Interviewer: The site on this DUF503 domain-containing protein from Bacillota mixes acidic and basic side chains with exposed aromatic rings, spread over strands and loops. How does an antibody Fv cover the greasy parts while satisfying the polar groups it buries?

The target sequence is: MIVYAECEYFIPTAHSLKEKRAVLQRMLTRTKQKYNVSIAEIDHQNTWQRVRLGIVTIASSREAADRELTNALHYLASNPQWEELNIWRDYV

The starting Fv is: VH: EVQLVESGGGLVQPGRSLRLSCTASGFDLSKTPMDWVRQAPGKGLEWVAEIEPGDPEPHTEYAESVKGRFTISRDDSKSIVYLQMNSLRTEDTALYYCTRLNYTKSGGSYLLYMAVWGKGTTVTVSS VL: DIQMTQSPSSVSASVGDRVTITCRASQSIISYRNWYQQKPGKAPKLLIYKTSNLASGVPSRFSGSGSGTDFTLTISSLQPEDFASYFCQQYFRGKWTFGGGTKVEME

A model of the two together, with the target as the first chain:
């Protein structure tokens, strides 16, 4: 069972691609270490202040996949260096 | 004092072009997202476009109604934001406001809003 | 894309009345939802940010609430200075959208 989400974040203090990428890479690395998910930036790669992520997980049941994805999304939202703008989910 | 002053409005025929300017003062434009919002006579507010700070290419977003016809740009060295309006239509007739996208941190969250507005510049598109 | 419907388009009211203005989004999403007041010949003024927070200097008779697809602005006891137009605003996927507006006018 596969569950997918996209989420967007705003980093108001990022005034270069280097600053944005430092924040982003830290969160991608930590999220992959803590949760069984595949995650990547899917848009805004060349902007200073916008991040759009695609995140997906697979598990033996829809409930288990949804629980893992929800925990990862909660962790991403807890990052004090960015503000969550949008989330939506899709069930595959 | 934070100020935004729009200019470049006028009367223009359908199909023609016009360029609006927004001169910013009292803050660092190079770190600040900026927006255009328009209001047709007697009508509501319509968001038109946004430009974020960035180099070499700042991120831009457009309302669907103007996408492909309008281009927002910035010259941070002059503290000016531009709106290039091509292929103008009668429905583009409006008062055009320049506004600054503000953010502030409160309780661990950023708050996004448009608190600083210019007085606007009028664009009239008619034959 | 998310569509927004603001209602009513106008309301006639008297000083002291309770006025409620509603915006409805076509989808339930997490987003920023703001309210603005505009008086004739003036630029809009922020009243409410992030659904329910009062902007600085806004009287406590204004309140915002809502979740999911619906959010509201309430004026608990209308004052003479509150006759104006009101607009909701929402952010989704990099774009801002305003509601169609509500004109609050003297009965």
């Amino acid at each position: 069972m596969i569950v997918y989400a996209e989420c967007e974040y705003f980093i108001p203090t990022a005034h270069s691609l280097k600053e944005k990428r430092a924040v982003l890479q830290r969160m991608l690395t930590r999220t992959k270490q803590k949760y069984n998910v595949s995650i990547a930036e899917i848009d805004h790669q060349n902007t200073w202040q916008r991040v759009r992520l695609g995140i997906v997980t697979i598990a033996s049941s829809r409930e288990a996949a949804d629980r893992e994805l929800t925990n990862a999304l909660h962790y991403l939202a807890s990052n004090p260096q960015w503000e969550e703008l949008n989330i939506w989910r899709d069930y595959v | 004092e934070v100020q935004l002053v729009e200019s470049g409005g006028g009367l223009v025929q359908p199909g023609r072009s016009l360029r609006l300017s927004c001169t910013a003062s009292g803050f660092d434009l190079s770190k600040t997202p900026m927006d255009w919002v328009r209001q047709a006579p007697g009508k509501g507010l319509e968001w038109v476009a946004e430009i974020e700070p960035g180099d070499p290419e700042p991120h831009t977003e457009y309302a669907e109604s103007v996408k492909g016809r309008f281009t927002i740009s910035r010259d941070d060295s002059k503290s000016i934001v531009y709106l290039q309006m091509n292929s103008l239509r009668t429905e583009d007739t409006a008062l055009y406001y320049c506004t600054r996208l503000n953010y502030t941190k409160s309780g661990g969250s950023y708050l996004l809003y448009m608190a600083v507005w210019g007085k606007g510049t009028t664009v009239t598109v008619s034959s | 894309d998310i569509q927004m419907t603001q209602s009513p388009s106008s309301v006639s009211a008297s000083v002291g009345d309770r006025v409620t203005i509603t915006c409805r989004a076509s989808q339930s999403i997490i987003s920023y939802r703001n309210w603005y007041q505009q008086k004739p010949g003036k630029a809009p003024k922020l009243l409410i940010y992030k659904t329910s927070n009062l902007a600085s200097g806004v009287p406590s008779r204004f309140s915002g609430s809502g979740s999911g697809t619906d959010f509201t602005l309430t004026i608990s006891s209308l004052q003479p200075e509150d006759f104006a137009s009101y607009f909701c605003q929402q952010y989704f996927r990099g774009k801002w959208t305003f509601g169609g507006g509500t004109k609050v006018e003297m009965e």

Designer: Every structure and outcome here is computed by comparing predicted interfaces, and none is measured. Binder residues carry HC or LC, for heavy or light chain, and are numbered sequentially along each chain. Residues without a prefix belong to the target. Each variant is compared with the best design so far, the reference.

Interviewer: Take HC Gly54 to Val with LC Arg93 to Ile. The glycine grazes target Trp48, while the arginine rests on Trp88, near the like-charged Arg52. Is binding preserved?

Designer: No, predicted binding is greatly reduced, and the complex has no reliable pose. With no new contacts to inspect, neither swap can be singled out.

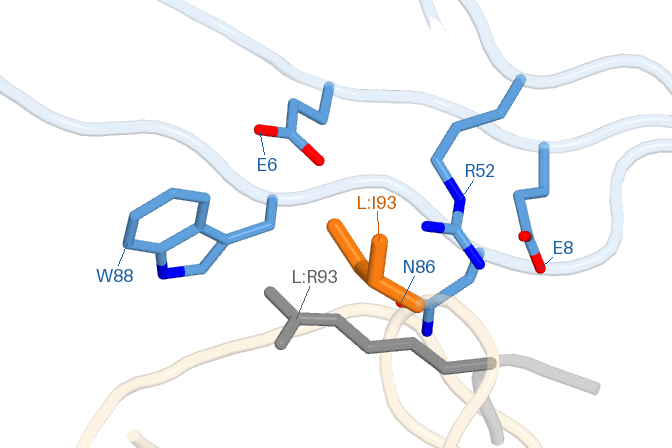
LC Arg93 to Ile beside target Glu6, Glu8, Arg52 and Trp88, with the old side chain gray, the new one orange and target residues blue. Each close-up shows one of several predicted models, with close polar atoms joined by dashes; the text follows the consensus of the predictions, so the two can differ.

Interviewer: How would you characterise the impact of LC Tyr91 to Leu with LC Gly94 to Ala? The tyrosine lies against Arg50 and Leu85, hydrogen-bonding to the former, and the glycine brushes Glu8 and Arg50.

Designer: The modelled bound state is essentially unaltered. Leucine only skims Leu85 and alanine Arg50, but HC His59 now meets Arg50 and LC Arg93 meets Asn86, which may compensate. The starting design remains the reference.

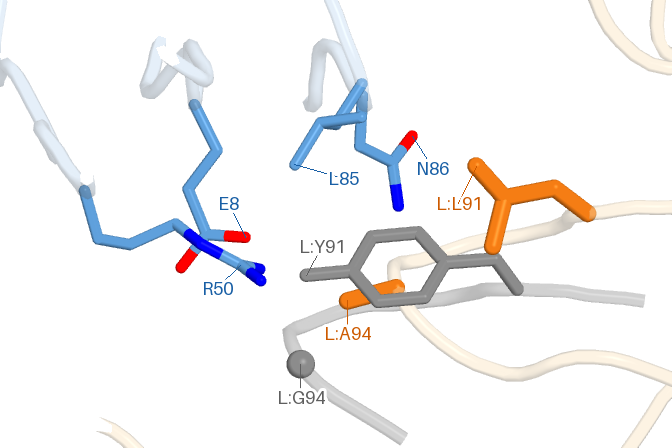
LC Tyr91 to Leu and LC Gly94 to Ala, with target Glu8, Arg50, Leu85 and Asn86.

Interviewer: HC Asp55 sits against Trp48. Would you expect HC Asp55 to Glu to loosen the hold?

Designer: No, it tightens the predicted hold and becomes the reference. This CDR-H2 glutamate contacts Leu17 and Trp48, hydrogen-bonds to Trp48 and the Leu17 backbone, and pairs its own backbone with that of Asn46. The charge is unchanged, so the extra methylene probably supplies the reach.

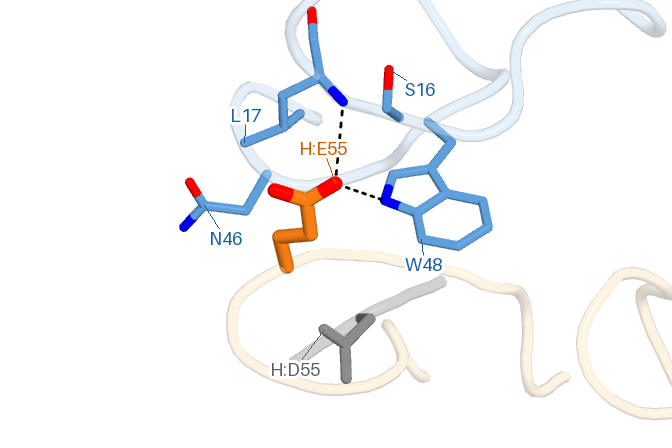
HC Asp55 to Glu, with target Ser16, Leu17, Asn46 and Trp48.

Interviewer: Is binding preserved with HC Leu112 to Asn, LC Arg93 to His and LC Gly94 to Arg? The leucine touches Phe10, the arginine forms a salt bridge with Glu6, and both LC backbones hydrogen-bond to Glu8.

Designer: No, it is predicted to fall sharply, with no dependable docking. Putting a polar amide against Phe10, removing the salt bridge or crowding Glu8 could each contribute.

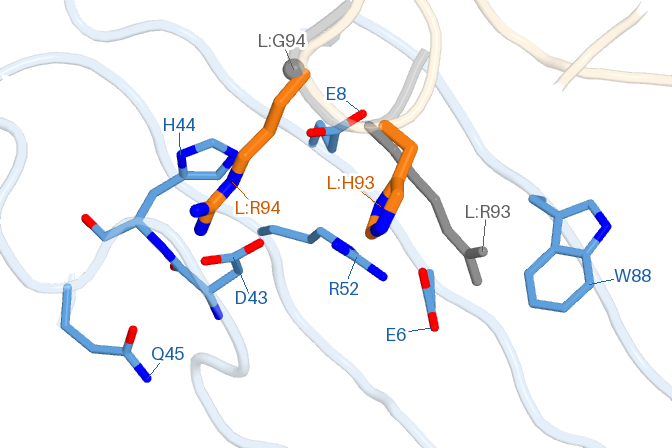
LC Arg93 to His and LC Gly94 to Arg, overlaid on the reference pose near target Glu6, Glu8, His44 and Arg52.

Interviewer: What do HC Glu52 to Leu and LC Gly94 to Ser do to the bound state? The glutamate touches Thr47 and forms a salt bridge with Arg50, and the glycine has its backbone bond to Glu8.

Designer: They stabilise it in the model, and both are carried forward. Leucine gives up the salt bridge but still covers Thr47 and Arg50. Serine keeps the backbone bond and adds hydrogen bonds to Glu8 and His44. Its hydroxyl is a plausible source of the gain, though the swaps are not separated.

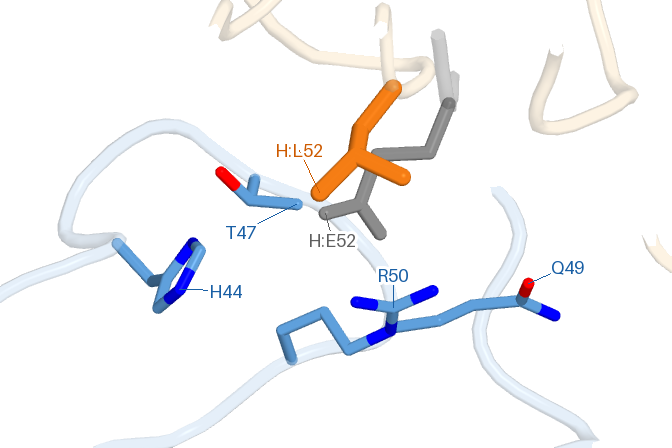
HC Glu52 to Leu, with target His44, Thr47, Gln49 and Arg50.

Interviewer: Consider HC Tyr103 to Phe, HC Tyr110 to Ile and LC Tyr32 to Gln. Both HC tyrosines cover Phe10 and Pro12. The first hydrogen-bonds to Gln49 and the Pro12 backbone, the second through its backbone to Glu83. The LC ring rests on Leu85. Would the hold loosen?

Designer: Yes, the expected hold loosens greatly, and no trustworthy pose emerges. Losing two rings and the HC Tyr103 hydroxyl may strip away too much at once.

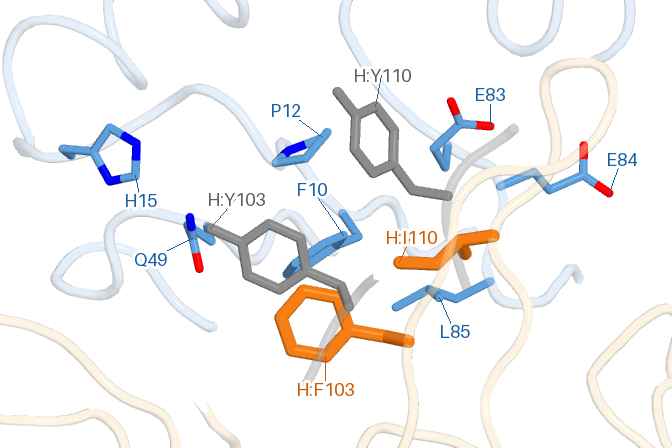
HC Tyr110 to Ile and HC Tyr103 to Phe, with target Phe10, Pro12, Gln49 and Glu83.

Interviewer: Is binding preserved with HC Gly54 to Ala and HC Tyr103 to Thr? The glycine skims Asn46, Thr47 and Trp48, and the tyrosine has those same contacts.

Designer: No, computed binding is much weaker. Threonine retains Phe10 but loses Pro12 and both hydrogen bonds, while alanine just brushes Trp48. Threonine seems too short, although replacing the glycine may also cost something.

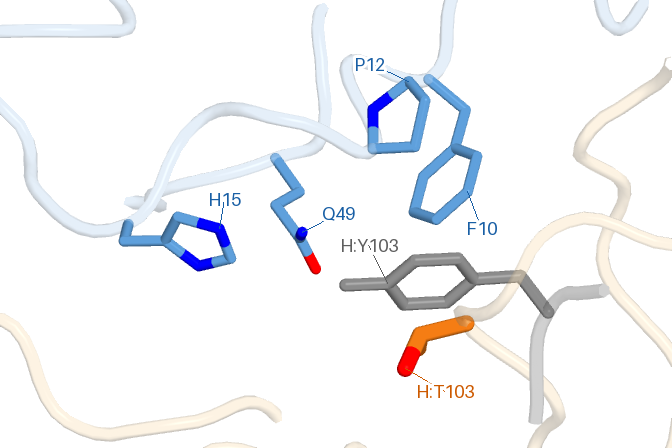
HC Tyr103 to Thr, with target Phe10, Pro12, His15 and Gln49.

Interviewer: HC Leu52 covers Thr47 and Arg50. How does HC Leu52 to Thr affect the bound state?

Designer: Its predicted stability is about the same, and leucine stays. Threonine keeps only Thr47, suggesting that contact with Arg50 from this position is dispensable.

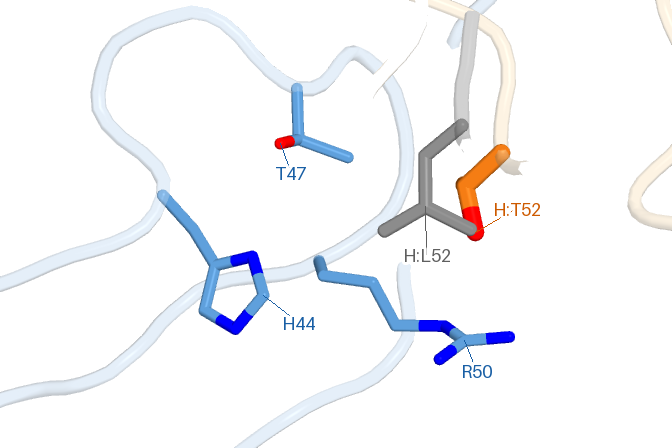
HC Leu52 to Thr, with target His44, Thr47 and Arg50.

Interviewer: Would HC Tyr110 to Lys with HC Leu111 to Ile loosen the hold? In CDR-H3, the tyrosine covers Phe10 and Pro12, and the leucine hardly reaches Phe10.

Designer: Yes, the modelled hold is far looser, with no credible placement of the Fv. A flexible, charged lysine is probably a poor substitute for a ring on this nonpolar patch, though the isoleucine may contribute.

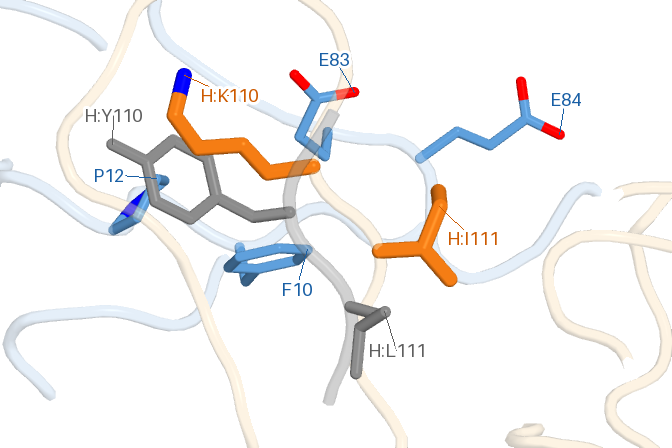
HC Tyr110 to Lys and HC Leu111 to Ile, with target Phe10, Pro12 and Glu83.

Interviewer: Now HC Gly108 to Asp, HC Tyr110 to Trp and HC Leu112 to Ile. The glycine has no consistent contact, the tyrosine covers that patch, and the leucine touches Phe10. Is binding preserved?

Designer: Preserved and improved in the prediction, so all three enter the reference. Tryptophan lies on Pro12 and Glu83, keeping the backbone bond to Glu83. Isoleucine spans Phe10 and Glu83, while aspartate only grazes Glu83. Fuller packing around that glutamate may outweigh the hydrogen bond lost between HC Tyr103 and Pro12, but no single swap can take the credit.

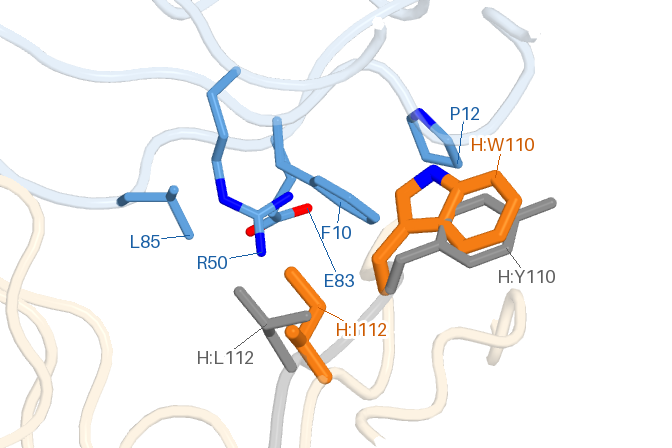
HC Tyr110 to Trp and HC Leu112 to Ile, with target Phe10, Pro12, Glu83 and Leu85.

Interviewer: HC Pro33, in CDR-H1, lightly touches Gln49 and Arg50. How would you characterise HC Pro33 to Ile?

Designer: The computed bound state is destabilised. Isoleucine reaches Phe10, but hydrogen bonds from HC Pro53 to Trp48 and from HC Glu55 to Leu17 disappear. The new contact seems to come at the expense of neighbouring CDR-H2.

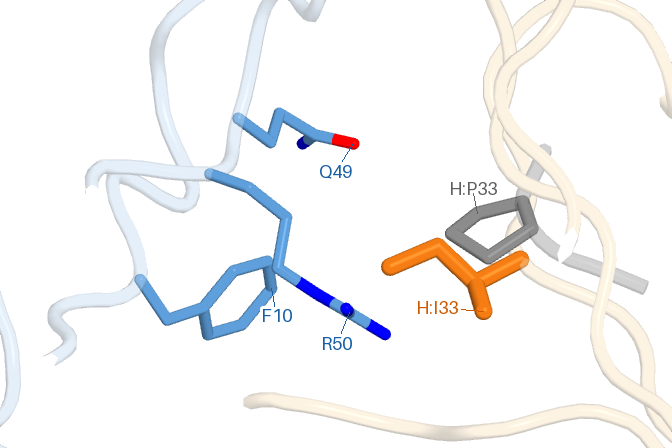
HC Pro33 to Ile, with target Phe10, Gln49 and Arg50.

Interviewer: LC Ser94 hydrogen-bonds to Glu8 and His44. Would you expect LC Ser94 to Thr to loosen the hold?

Designer: Yes, the predicted loosening is large. Threonine keeps the backbone bond to Glu8 and presses against His44 and Arg52, but the side-chain hydrogen bonds vanish. Its extra methyl probably turns the hydroxyl away from its partners.

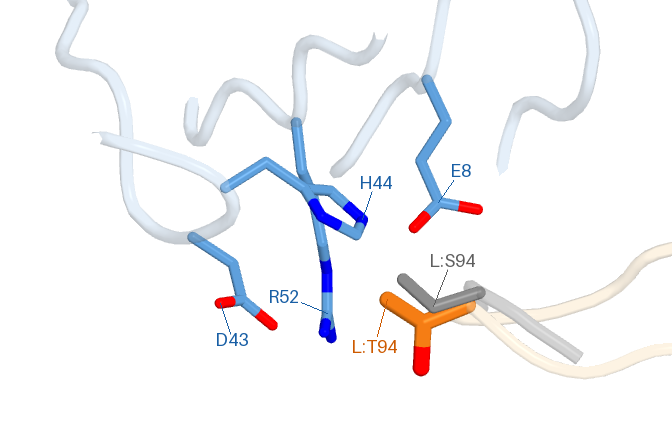
LC Ser94 to Thr, with target Glu8, Asp43, His44 and Arg52.

Interviewer: Return to the proline beside Gln49 and Arg50. Is binding preserved in the HC Pro33 to Tyr variant?

Designer: Yes, predicted binding is essentially preserved, and the reference keeps proline. Tyrosine contacts Phe10, Gln49 and Arg50 and hydrogen-bonds to Gln49. However, HC Ile112 and LC Tyr32 come off Glu83, so gains and losses may cancel.

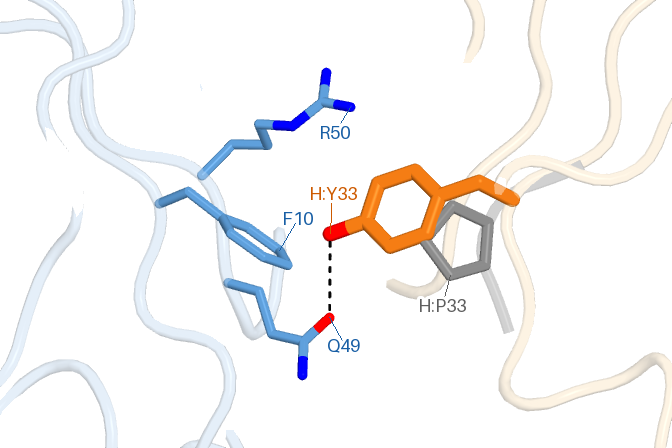
HC Pro33 to Tyr, with target Phe10, Gln49 and Arg50.

Interviewer: What is the impact of HC Leu52 to Tyr, HC Glu55 to Asp and HC Trp110 to Tyr? The leucine covers Thr47 and Arg50, the glutamate engages Leu17, Asn46 and Trp48, and the tryptophan covers Pro12 and Glu83.

Designer: The modelled bound state is strongly destabilised. HC Tyr52 hydrogen-bonds to Arg50 and HC Tyr110 keeps the tryptophan's partners, but aspartate merely brushes Trp48. The shortened acid is the likeliest cause, given the earlier effect of lengthening it alone.

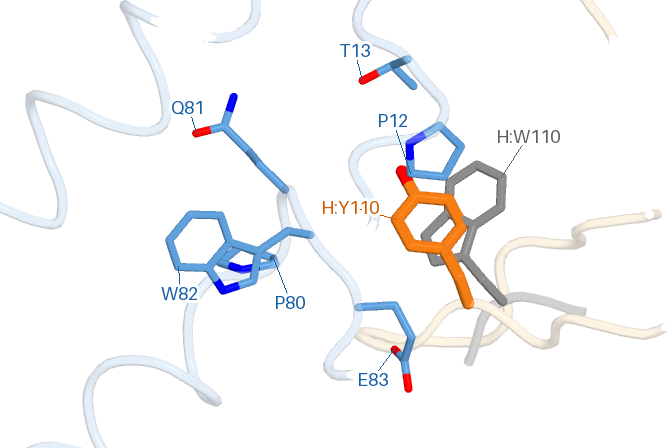
HC Trp110 to Tyr, with target Pro12, Trp82 and Glu83.

Interviewer: Would HC Trp110 to Phe, LC Arg93 to Asp and LC Ser94 to His loosen the hold? The tryptophan sits on Pro12 and Glu83, the arginine pairs with Glu6 near Arg52, and the serine bonds to Glu8 and His44.

Designer: Yes, it loosens greatly in the prediction. The local contacts don't explain it: phenylalanine keeps its packing, aspartate pairs with Arg52, and histidine bonds to Glu8, Asp43, His44 and Arg52. Losing the Glu6 salt bridge and, farther off, the grip of HC Glu55 on Leu17 may matter more.

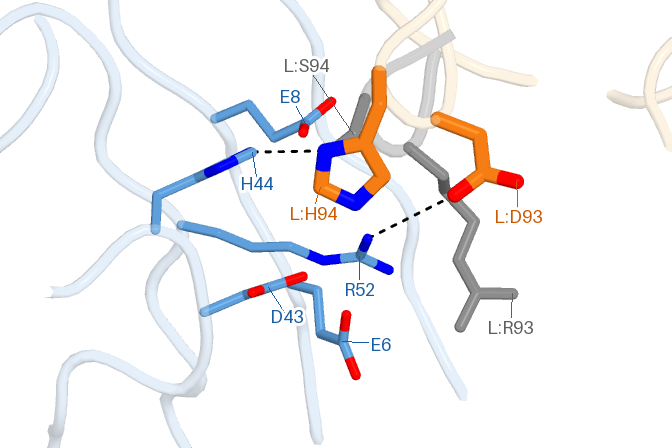
LC Ser94 to His and LC Arg93 to Asp, with target Glu6, Glu8, Asp43, His44 and Arg52.

Interviewer: Is binding preserved with HC Ser30 to Gly, HC Pro33 to Gln and LC Tyr32 to Ala? The serine grazes Trp48, and the proline Gln49 and Arg50. The tyrosine covers Glu83 and Leu85, pairing backbones with the latter.

Designer: No, expected binding drops steeply. Glycine still grazes Trp48 and glutamine bonds to Arg50, but alanine scarcely reaches Leu85. CDR-H2 also loses bonds to Trp48 and Leu17, so the damage may involve both chains.

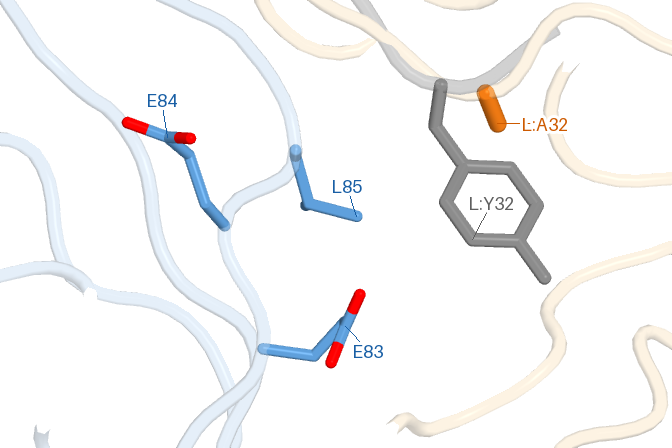
LC Tyr32 to Ala, with target Glu83, Glu84 and Leu85.

Interviewer: How would you characterise HC Lys31 to Ile with HC Pro33 to Ile? The lysine has glancing contacts with His15, Trp48 and Gln49, the proline with Gln49 and Arg50.

Designer: The predicted bound state is about unaltered, so the reference stands. HC Ile31 makes no lasting contact, while HC Ile33 reaches Phe10 with the same CDR-H2 losses as before. Replacing the lysine apparently offsets the earlier penalty, but the contacts don't show how.

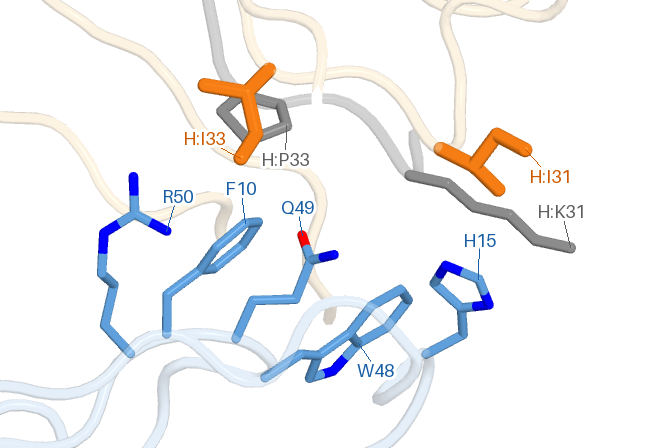
HC Pro33 to Ile and HC Lys31 to Ile, with target Phe10, His15, Trp48, Gln49 and Arg50.

Interviewer: Would HC Glu55 to Asp, HC Trp110 to Tyr and LC Ile29 to Val loosen the hold? The glutamate links Leu17, Asn46 and Trp48, the tryptophan covers Pro12 and Glu83, and the isoleucine skims Ile87 and Trp88.

Designer: Yes, the computed hold is far looser. Tyrosine retains Pro12 and Glu83 and adds Trp82, and valine settles on Trp88, but aspartate keeps only its packing against Trp48. Again, the shorter acid is the main suspect.

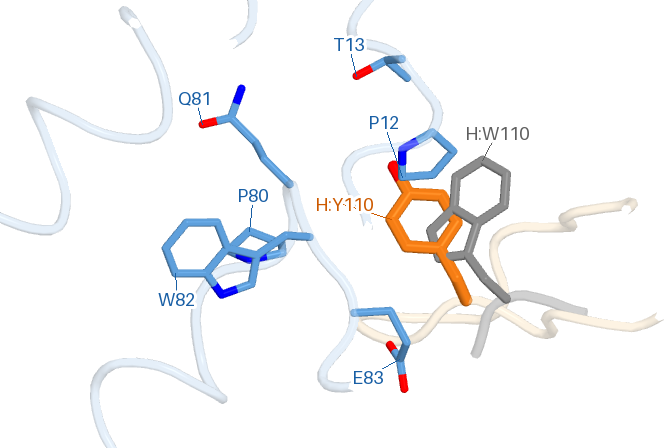
HC Trp110 to Tyr, with target Pro12, Pro80, Trp82 and Glu83.

Interviewer: Which design comes out best overall?

Designer: The one carrying HC Leu52, HC Glu55, HC Asp108, HC Trp110, HC Ile112 and LC Ser94. Its interface is confidently modelled, and its predicted binding is far better than that of the starting design.

Its sequence is: VH: EVQLVESGGGLVQPGRSLRLSCTASGFDLSKTPMDWVRQAPGKGLEWVAEILPGEPEPHTEYAESVKGRFTISRDDSKSIVYLQMNSLRTEDTALYYCTRLNYTKSGDSWLIYMAVWGKGTTVTVSS VL: DIQMTQSPSSVSASVGDRVTITCRASQSIISYRNWYQQKPGKAPKLLIYKTSNLASGVPSRFSGSGSGTDFTLTISSLQPEDFASYFCQQYFRSKWTFGGGTKVEME

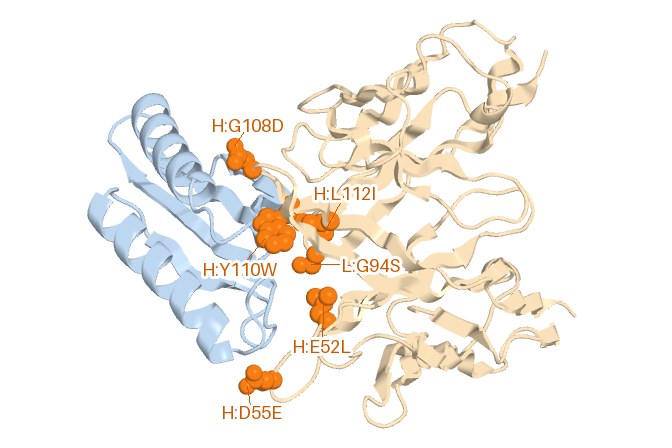
The whole final complex, with the target pale blue, the binder pale orange and side chains that differ from the start as orange spheres.

Interviewer: So what does this target want from a binder?

Designer: The predictions favor precisely sized polar side chains at two positions: HC Glu55, long enough to link Leu17 and Trp48, and LC Ser94, whose small hydroxyl fits between Glu8 and His44. Single swaps support both.

On the less direct evidence of combined swaps, they favor aromatic HC Tyr103 and HC Trp110 with hydrophobic HC Ile112 across Phe10, Pro12 and Glu83. The same goes for the ring of LC Tyr32 on Leu85 and the positive charge of LC Arg93 beside Glu6. HC position 52 needs no charge, accepting leucine or threonine.

They disfavor aspartate at HC 55 and threonine at LC 94, conservative as those swaps look. Variants that remove those aromatic rings or replace HC Gly54 also fare poorly, though always alongside other swaps. Be wary of new contacts that cost CDR-H2 its bonds to Leu17 and Trp48, since that trade never improves predicted binding here.